Student: An arginine stands out on one strand of this target, its charged side chain followed by an oily isoleucine and leucine. The target is a DUF11 domain-containing protein from Sphingomonadaceae, and our minibinder has 63 residues.

Target: MKRKLALAGMAAWAMIAPAAMAKPDLRVERQMFVERVHTDINGRHRRILASASRAAPGDQLVFVVHWRNEGSEPVQGIALTNPVPRGALLTEADPAMQVSVDGGTRWGRLEDLWLPTPLGGARRAVPADITHLRWAMPSRLSPGETARLSYRAMMR

Starting binder: FIRISPEDYRRAAAEARRRRGDNPDDDYYYIFYAVLKDIDGRLWDVMYVLIDGDVFILYAKLR

This is the structural model for those sequences.
């Protein structure tokens, strides 16, 4: 059975889109999977994504996000911003994804971000510092059109 | 995102459907490997999965 994780981002976007305020029909689905090795009926080992009802330290998680414009007007200028899931360390993501290490104030690729140190210096950010993720949709999503992305994280 | 050509996107989806076999349960999805061409003609070694008719690229390496 597939897990569906909330449409919270969709509701927020609908409230900000004034040109078609009566048509807030952006559907967002988020699914979480764990990578497993499965032995099929013939004894062959296959790598699979299984629905995650529970995750343990060391599990490789894969998140899949679908958007669909179910309205009658084009949608544009939307970005999804989400906190990093608790217990997860982002390990691989869409190159277009931006991250924040300071609660959503500065955004960029991880290798371009820095944090202050207690002694007044600076250090490069590392994956464990990531607090938020952000995706920018393509400039326009036509009625009926979908967009999709995935990212991977290690459960700590 | 790597922009895989529409033709190879469709080919990857079709291959995943063909190789899935019997699937009486949608609790899991097989991971597939293929060489796919991007919109610029470059070839990639790709690890992917088919979910609800859409190909999701989990890893790709330029050949």

How do they meet?

Tutor: That arginine is target R47. A binder loop makes backbone hydrogen bonds with target R47 and L49, while the binder's third strand pairs along target R148 to R152. The structures and the direction of every binding change are computed, with no measurement to confirm them. Each mutant is built on, and compared with, the best binder so far, which we call the working design.

Student: Binder loop residue D27 only grazes target K2 and L49 to S51. If we make D27→E, do we lose affinity?

Tutor: No, predicted affinity is kept. E27 makes a backbone hydrogen bond with target S51, and binder Y30 reaches target H38, but with no clear benefit. The working design stays.

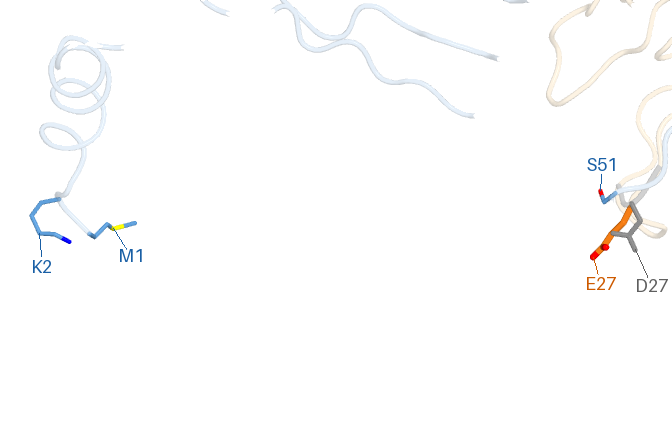
D27→E near target M1, K2 and S51, with the old side chain gray, the new one orange and target residues blue. Here and below, any dashes link polar atoms that lie close in one sampled model; some don't hold up in repeat predictions, and the text doesn't count them.

Student: Binder I31 lies against target E35 and R47 to L49, Y33 hydrogen-bonds to target R47, and F56 covers target V64, H66, R148 and L149. Say what I31→S, Y33→F and F56→V do to the interaction.

Tutor: They are predicted to loosen it, leaving no reliable bound structure. Shrinking two hydrophobic side chains and removing a hydroxyl could each contribute.

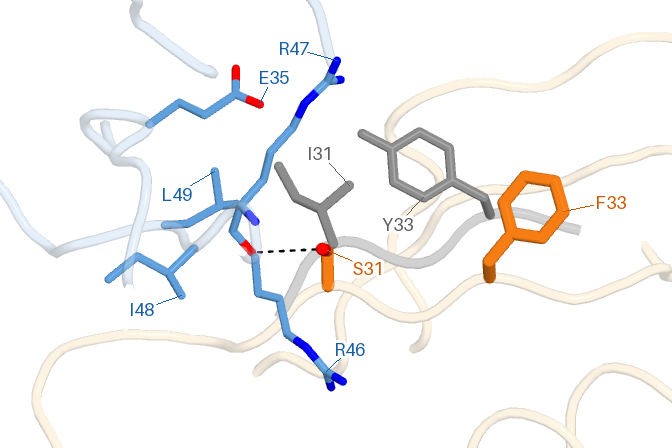
I31→S and Y33→F with target E35 and R46 to L49.

Student: On the third strand, L58 touches target L49 and bonds through its backbone to target R152. Does L58→S compromise recognition?

Tutor: Yes, predicted recognition suffers. The binder's placement becomes uncertain, perhaps because small, polar serine cannot supply leucine's hydrophobic packing.

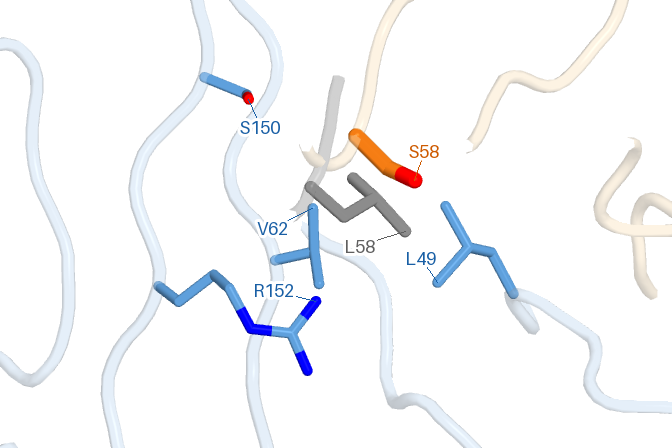
L58→S with target L49, V62, S150 and R152.

Student: I need a binder at least as good as the working design. Its Y33 bonds to target R47, I51 meets target F33, and D54 rests on target R148. Does the mutant with Y33→W, I51→V and D54→E clear that bar?

Tutor: No, it is predicted to fall short. With three replacements and no trustworthy complex, the cause stays open.

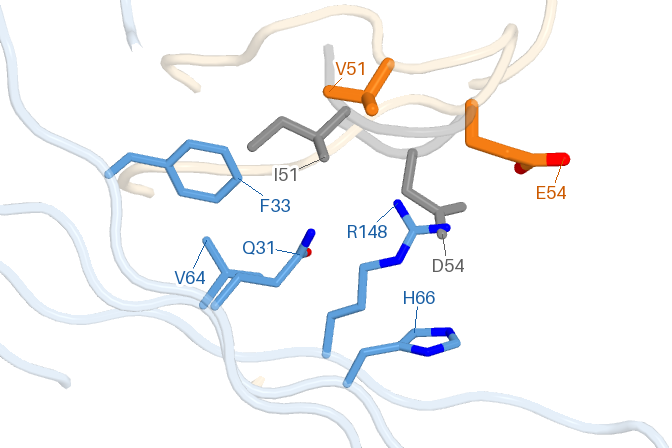
I51→V and D54→E with target F33, V64 and R148.

Student: Binder F1 lies against target D94, R148 and L149. If we make F1→L, do we lose affinity?

Tutor: No, computed affinity holds. L1 keeps a backbone hydrogen bond to target D94 and leans on target W135, so the ring seems dispensable here. With no gain, we retain F1.

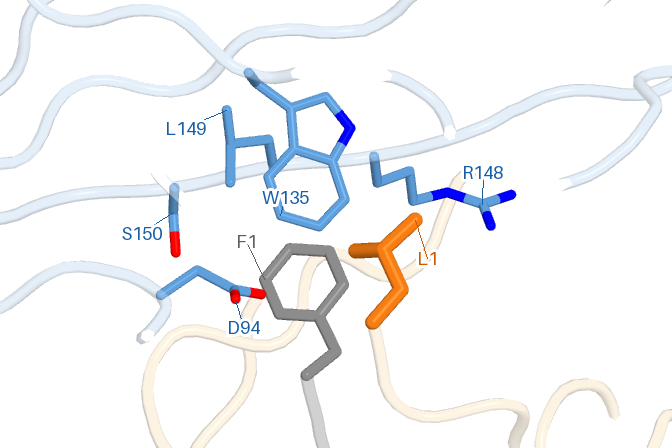
F1→L with target D94, W135, R148 and L149.

Student: In the binder loop, Y29 touches target F33 and pairs its backbone with target L49. Say what Y29→W does to the interaction.

Tutor: It loosens the modelled interaction, and no dependable arrangement emerges. The larger indole may fit poorly where the backbones must come together.

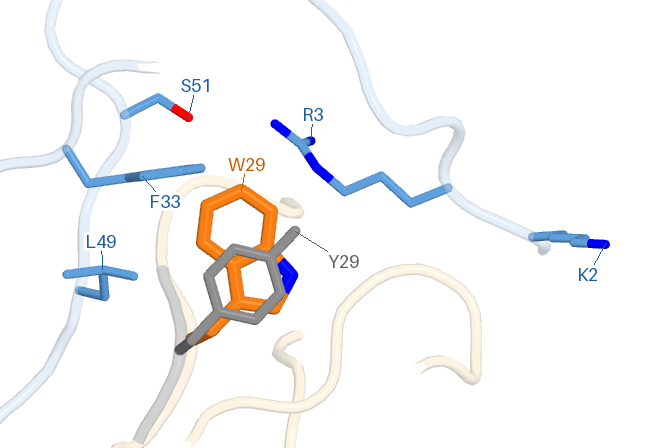
Y29→W with target F33, L49 and S51.

Student: Besides that Y29, consider V55 and I57, whose backbones bond to target R148 and S150. Do Y29→M, V55→E and I57→G compromise recognition?

Tutor: Yes, recognition is predicted to weaken, and the contacts cannot be read reliably. Valine and isoleucine favor strands, so losing them, especially to flexible glycine, might unsettle the pairing. M29 could also contribute.

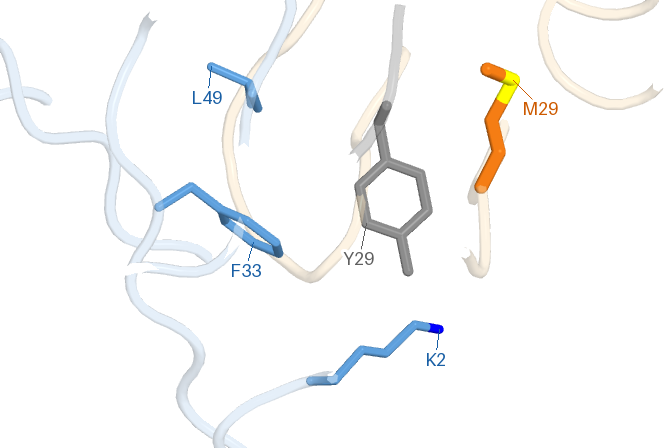
Y29→M laid onto the earlier design's pose, with target K2, F33 and L49.

Student: Binder I31 and L58 both touch target L49, and V55 bonds to target R148. Does a mutant with I31→V, V55→I and L58→I at least match the working design?

Tutor: No, its expected binding falls short, with no well-defined complex. All three stay hydrophobic, which suggests that size or branching matters at one or more of these positions.

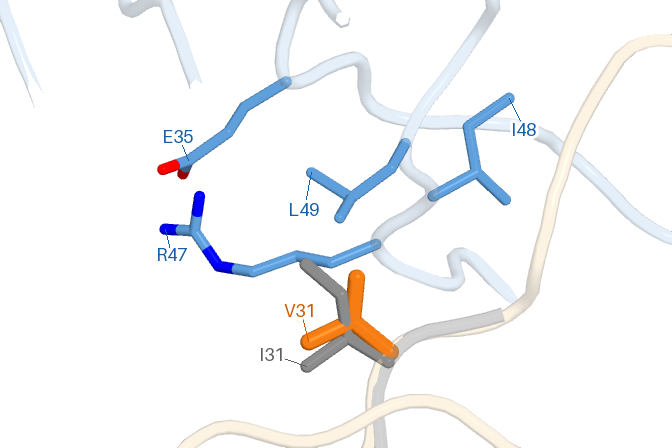
I31→V with target E35, R47, I48 and L49.

Student: Binder Y29 sits on target F33, Y33 bonds to target R47, and second-strand M47 just brushes target R47 and R152. If we make Y29→I, Y33→D and M47→E, do we lose affinity?

Tutor: No, we gain a great deal of predicted affinity, and all three enter the working design. E47 forms salt bridges with target R47 and R152. I29 keeps the backbone bond and touches target F33 and L49, while D33 hardly reaches target R47 and binder Y28 leaves target A50. A carboxylate between two arginines is a plausible source of the gain, though no mutant isolates it.

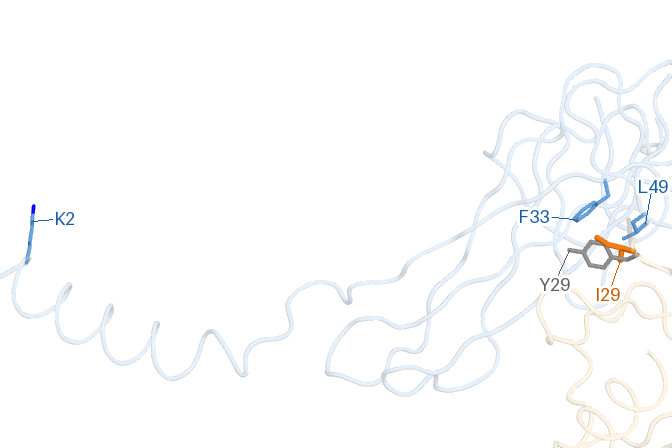
Y29→I with target K2, F33 and L49.

Student: Now F1 contacts target W135, P138 and L149, Y30 lies on target R46 and I48, and F56 on target V64, H66 and R148. Say what F1→L, Y30→E and F56→V do to the interaction.

Tutor: They loosen it greatly in the prediction, leaving no credible placement. Three aromatic rings go at once, so lost packing is a reasonable guess.

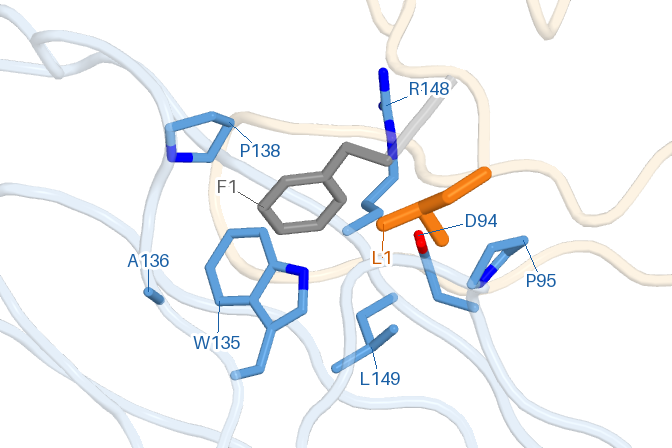
F1→L laid onto the earlier design's pose, with target D94, W135, P138 and L149.

Student: Binder R3 hydrogen-bonds to target S139. Does R3→N, with the same Y30→E and F56→V, compromise recognition?

Tutor: Yes, predicted recognition is badly compromised, and the complex is again unresolved. Suspicion falls on the two shared replacements, though this does not separate them.

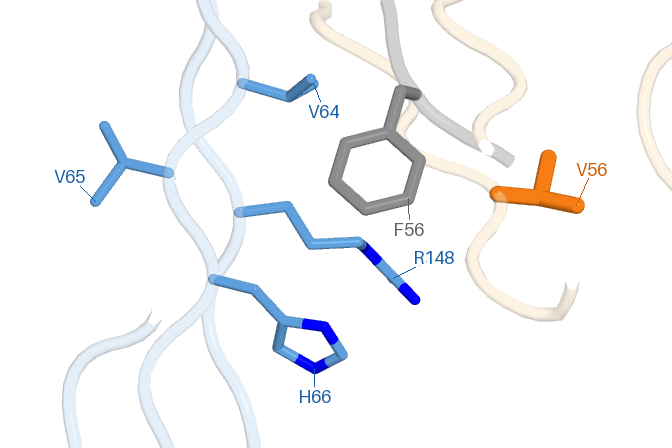
F56→V laid onto the earlier design's pose, with target V64, H66 and R148.

Student: Take Y30→E alone, replacing the ring on target R46 and I48. Does it meet the standard of the working design?

Tutor: No, it is predicted to fall far short. E30 gains a salt bridge with target R46, but the binder shifts. Its Y28 loses target H38, I29 loses its packing on target L49, and I31 loses target I48. The charge pair apparently cannot repay that disruption along the loop.

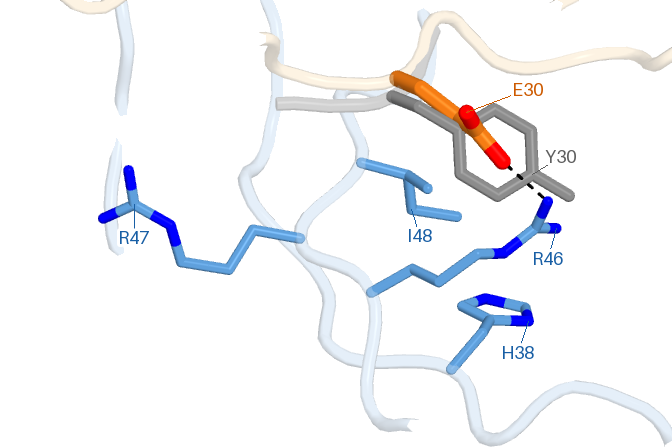
Y30→E with target H38, R46, R47 and I48.

Student: Binder F1 and Y30 sit as before, and D54 has a salt bridge with target R148. If we make F1→V, Y30→F and D54→E, do we lose affinity?

Tutor: Yes, computed affinity falls. F30 preserves the ring's contacts and E54 pairs with target R68 and R148, but V1 scarcely meets the target and binder I29 stops packing against target L49. Those losses may outweigh the added salt bridge.

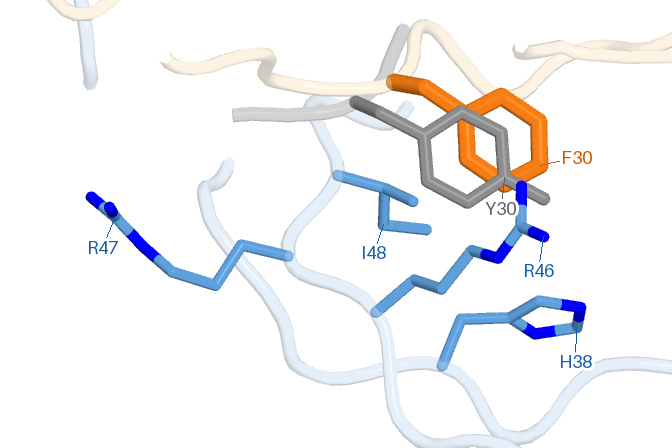
Y30→F with target H38, R46, R47 and I48.

Student: Third-strand Y59 rests against target E92. Say what Y59→D does to the interaction.

Tutor: It tightens the predicted interaction, so D59 joins the working design. The contacts do not explain this, since the aspartate lies near target E92, where like charges should repel.

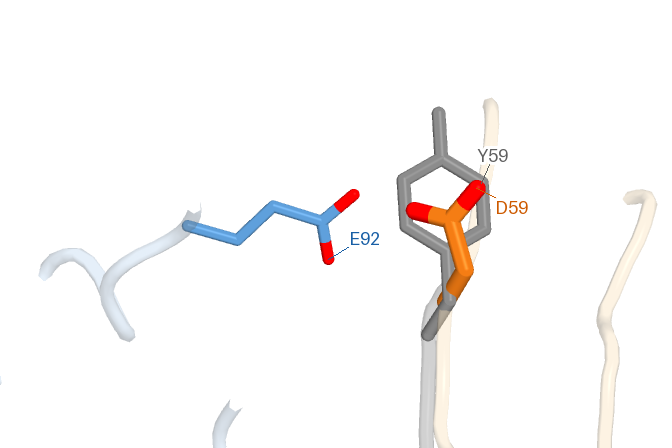
Y59→D with target E92.

Student: Binder Y9, in the helix, skims target R148, loop residue N23 hydrogen-bonds to target D40 and R46, and I31 still spans target E35 and R47 to L49. Do Y9→W, N23→K and I31→E compromise recognition?

Tutor: Yes, severely, according to the prediction. There is no reliable structure to inspect, but E31 would put a charge beside target E35 and hydrophobic side chains, and K23 might repel target R46.

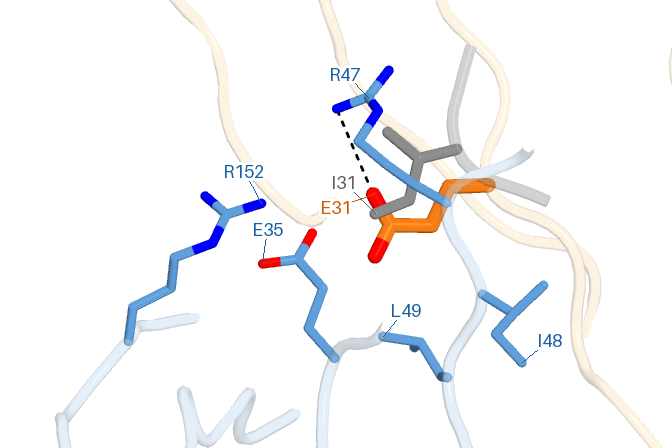
I31→E with target E35, R47, I48 and L49.

Student: Binder Y30 and I31 line the target strand around R47, while D54 now only skirts target H66 and R148. Is a mutant with Y30→E, I31→Y and D54→T at least as good as the working design?

Tutor: No, its modelled binding falls short. Y31 retains the packing and hydrogen-bonds to target E35, T54 meets target R148, and binder Y9, F56 and L58 add contacts. However, E30 has no steady partner, and position 31 loses its backbone bond to target R47, which may matter more.

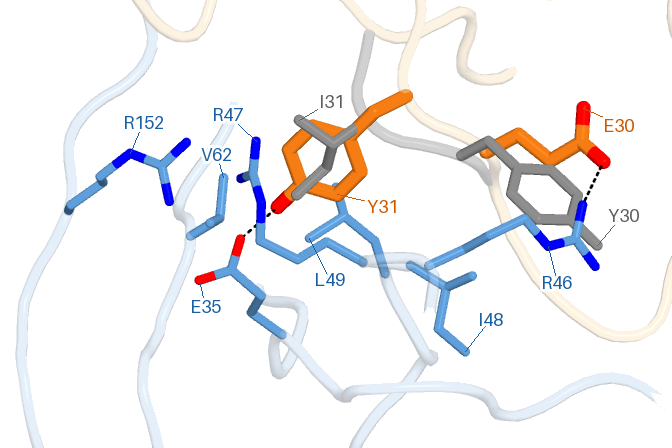
I31→Y and Y30→E with target E35 and R46 to L49.

Student: Binder F1 now touches target P138, N23 bonds to target D40 and R46, and D59 lies near target E92. If we make F1→W, N23→H and D59→Y, do we lose affinity?

Tutor: Yes, expected affinity drops. W1 stays on target P138, H23 loses the hydrogen bonds, and Y59 hardly meets target E92. Undoing the favorable replacement at 59 probably contributes.

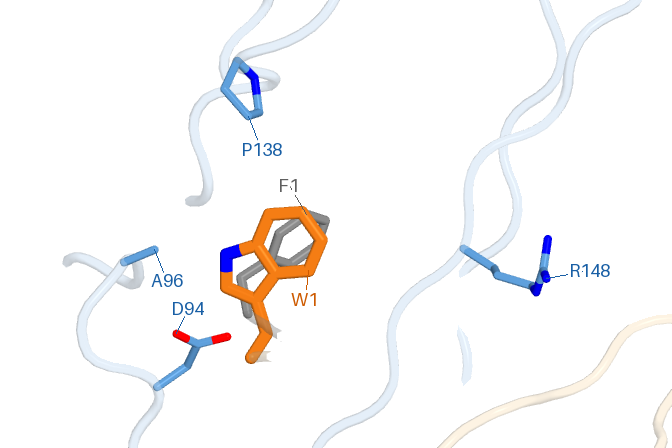
F1→W with target D94, A96, P138 and R148.

Student: Say what F1→K, replacing that ring on target P138, does to the interaction.

Tutor: Nothing notable; the predicted interaction holds. K1 forms a salt bridge with target E92 and bonds to the backbone of target S150, while binder Y9 settles against target R148. New contacts seem to balance the lost one, and the working design keeps F1.

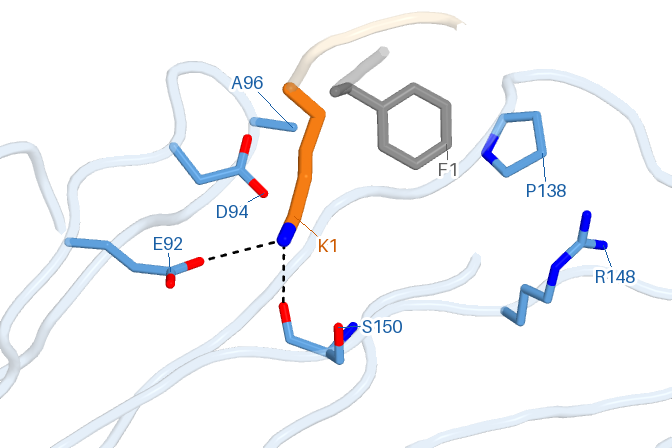
F1→K with target E92, P138, R148 and S150.

Student: Binder N23 bonds to target D40 and R46, Y30 covers target R46 and I48, and F56 meets target V64, H66 and R148. Do N23→D, Y30→E and F56→I compromise recognition?

Tutor: No, predicted recognition improves, and all three are carried forward. The binder shifts, with E30 forming a salt bridge to target R46 and D33 to target R47. I56 sits on target V64 and R148, and D23 merely grazes target H38. Binder I29 and I51 lose packing on target L49 and V64 respectively, and V55 loses its bond to target R148. Since Y30→E alone did much harm in an earlier design, its effect seems to depend on the surrounding sequence, and no single replacement earns the credit.

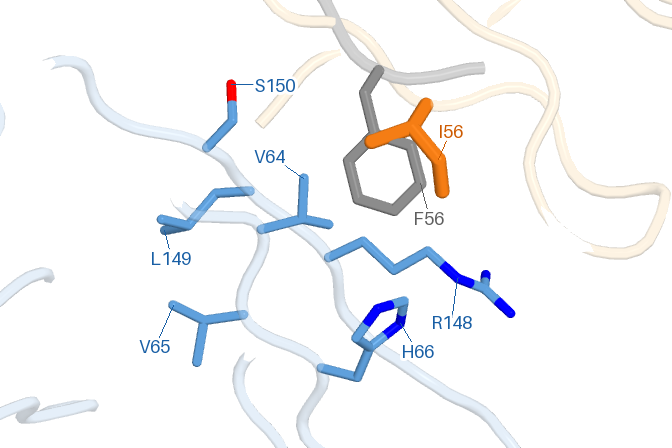
F56→I with target V64, H66, R148 and L149.

Student: Which design ranks best overall?

Tutor: That one, which is predicted to bind far better than the start. It carries N23→D, Y29→I, Y30→E, Y33→D, M47→E, F56→I and Y59→D.

Final binder: FIRISPEDYRRAAAEARRRRGDDPDDDYIEIFDAVLKDIDGRLWDVEYVLIDGDVIILDAKLR

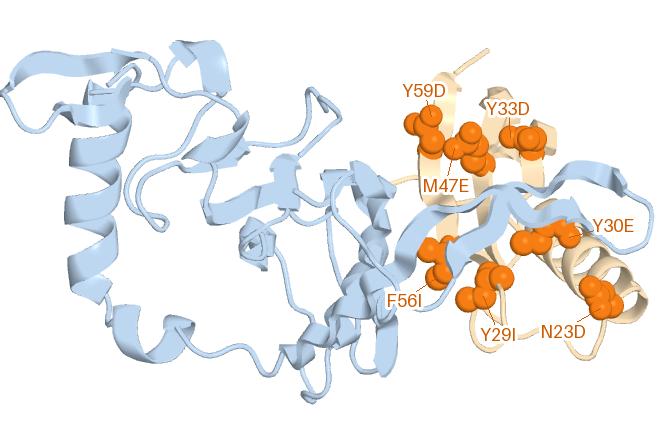
The whole final complex, with the target pale blue, the binder pale orange and side chains that differ from the start as orange spheres.

Student: So what does this target want from a binder?

Tutor: The predictions favor backbone pairing and hydrophobic packing, bordered by acids that face the target's arginines. Binder I29 and I31 pair with the backbone of target L49 and R47, and I57 bonds to target S150. For packing, binder I29 and I51 cover target F33, I31 and V49 cover target L49, and I56 meets target V64. Among the acids, binder E47 bridges target R47 and R152, while E30, D33 and D54 pair with target R46, R47 and R148 respectively. Aspartate is favored over tyrosine at binder position 59 for no evident reason, and position 1 tolerates leucine or lysine.

They disfavor tryptophan at binder position 29 and serine at 58. Every mutant that replaces I31 or puts valine at 56 also ranks lower, although always alongside other replacements. Avoid trading packing for a salt bridge on charge alone: glutamate at 30 is favored only in the design that also carries D23 and I56.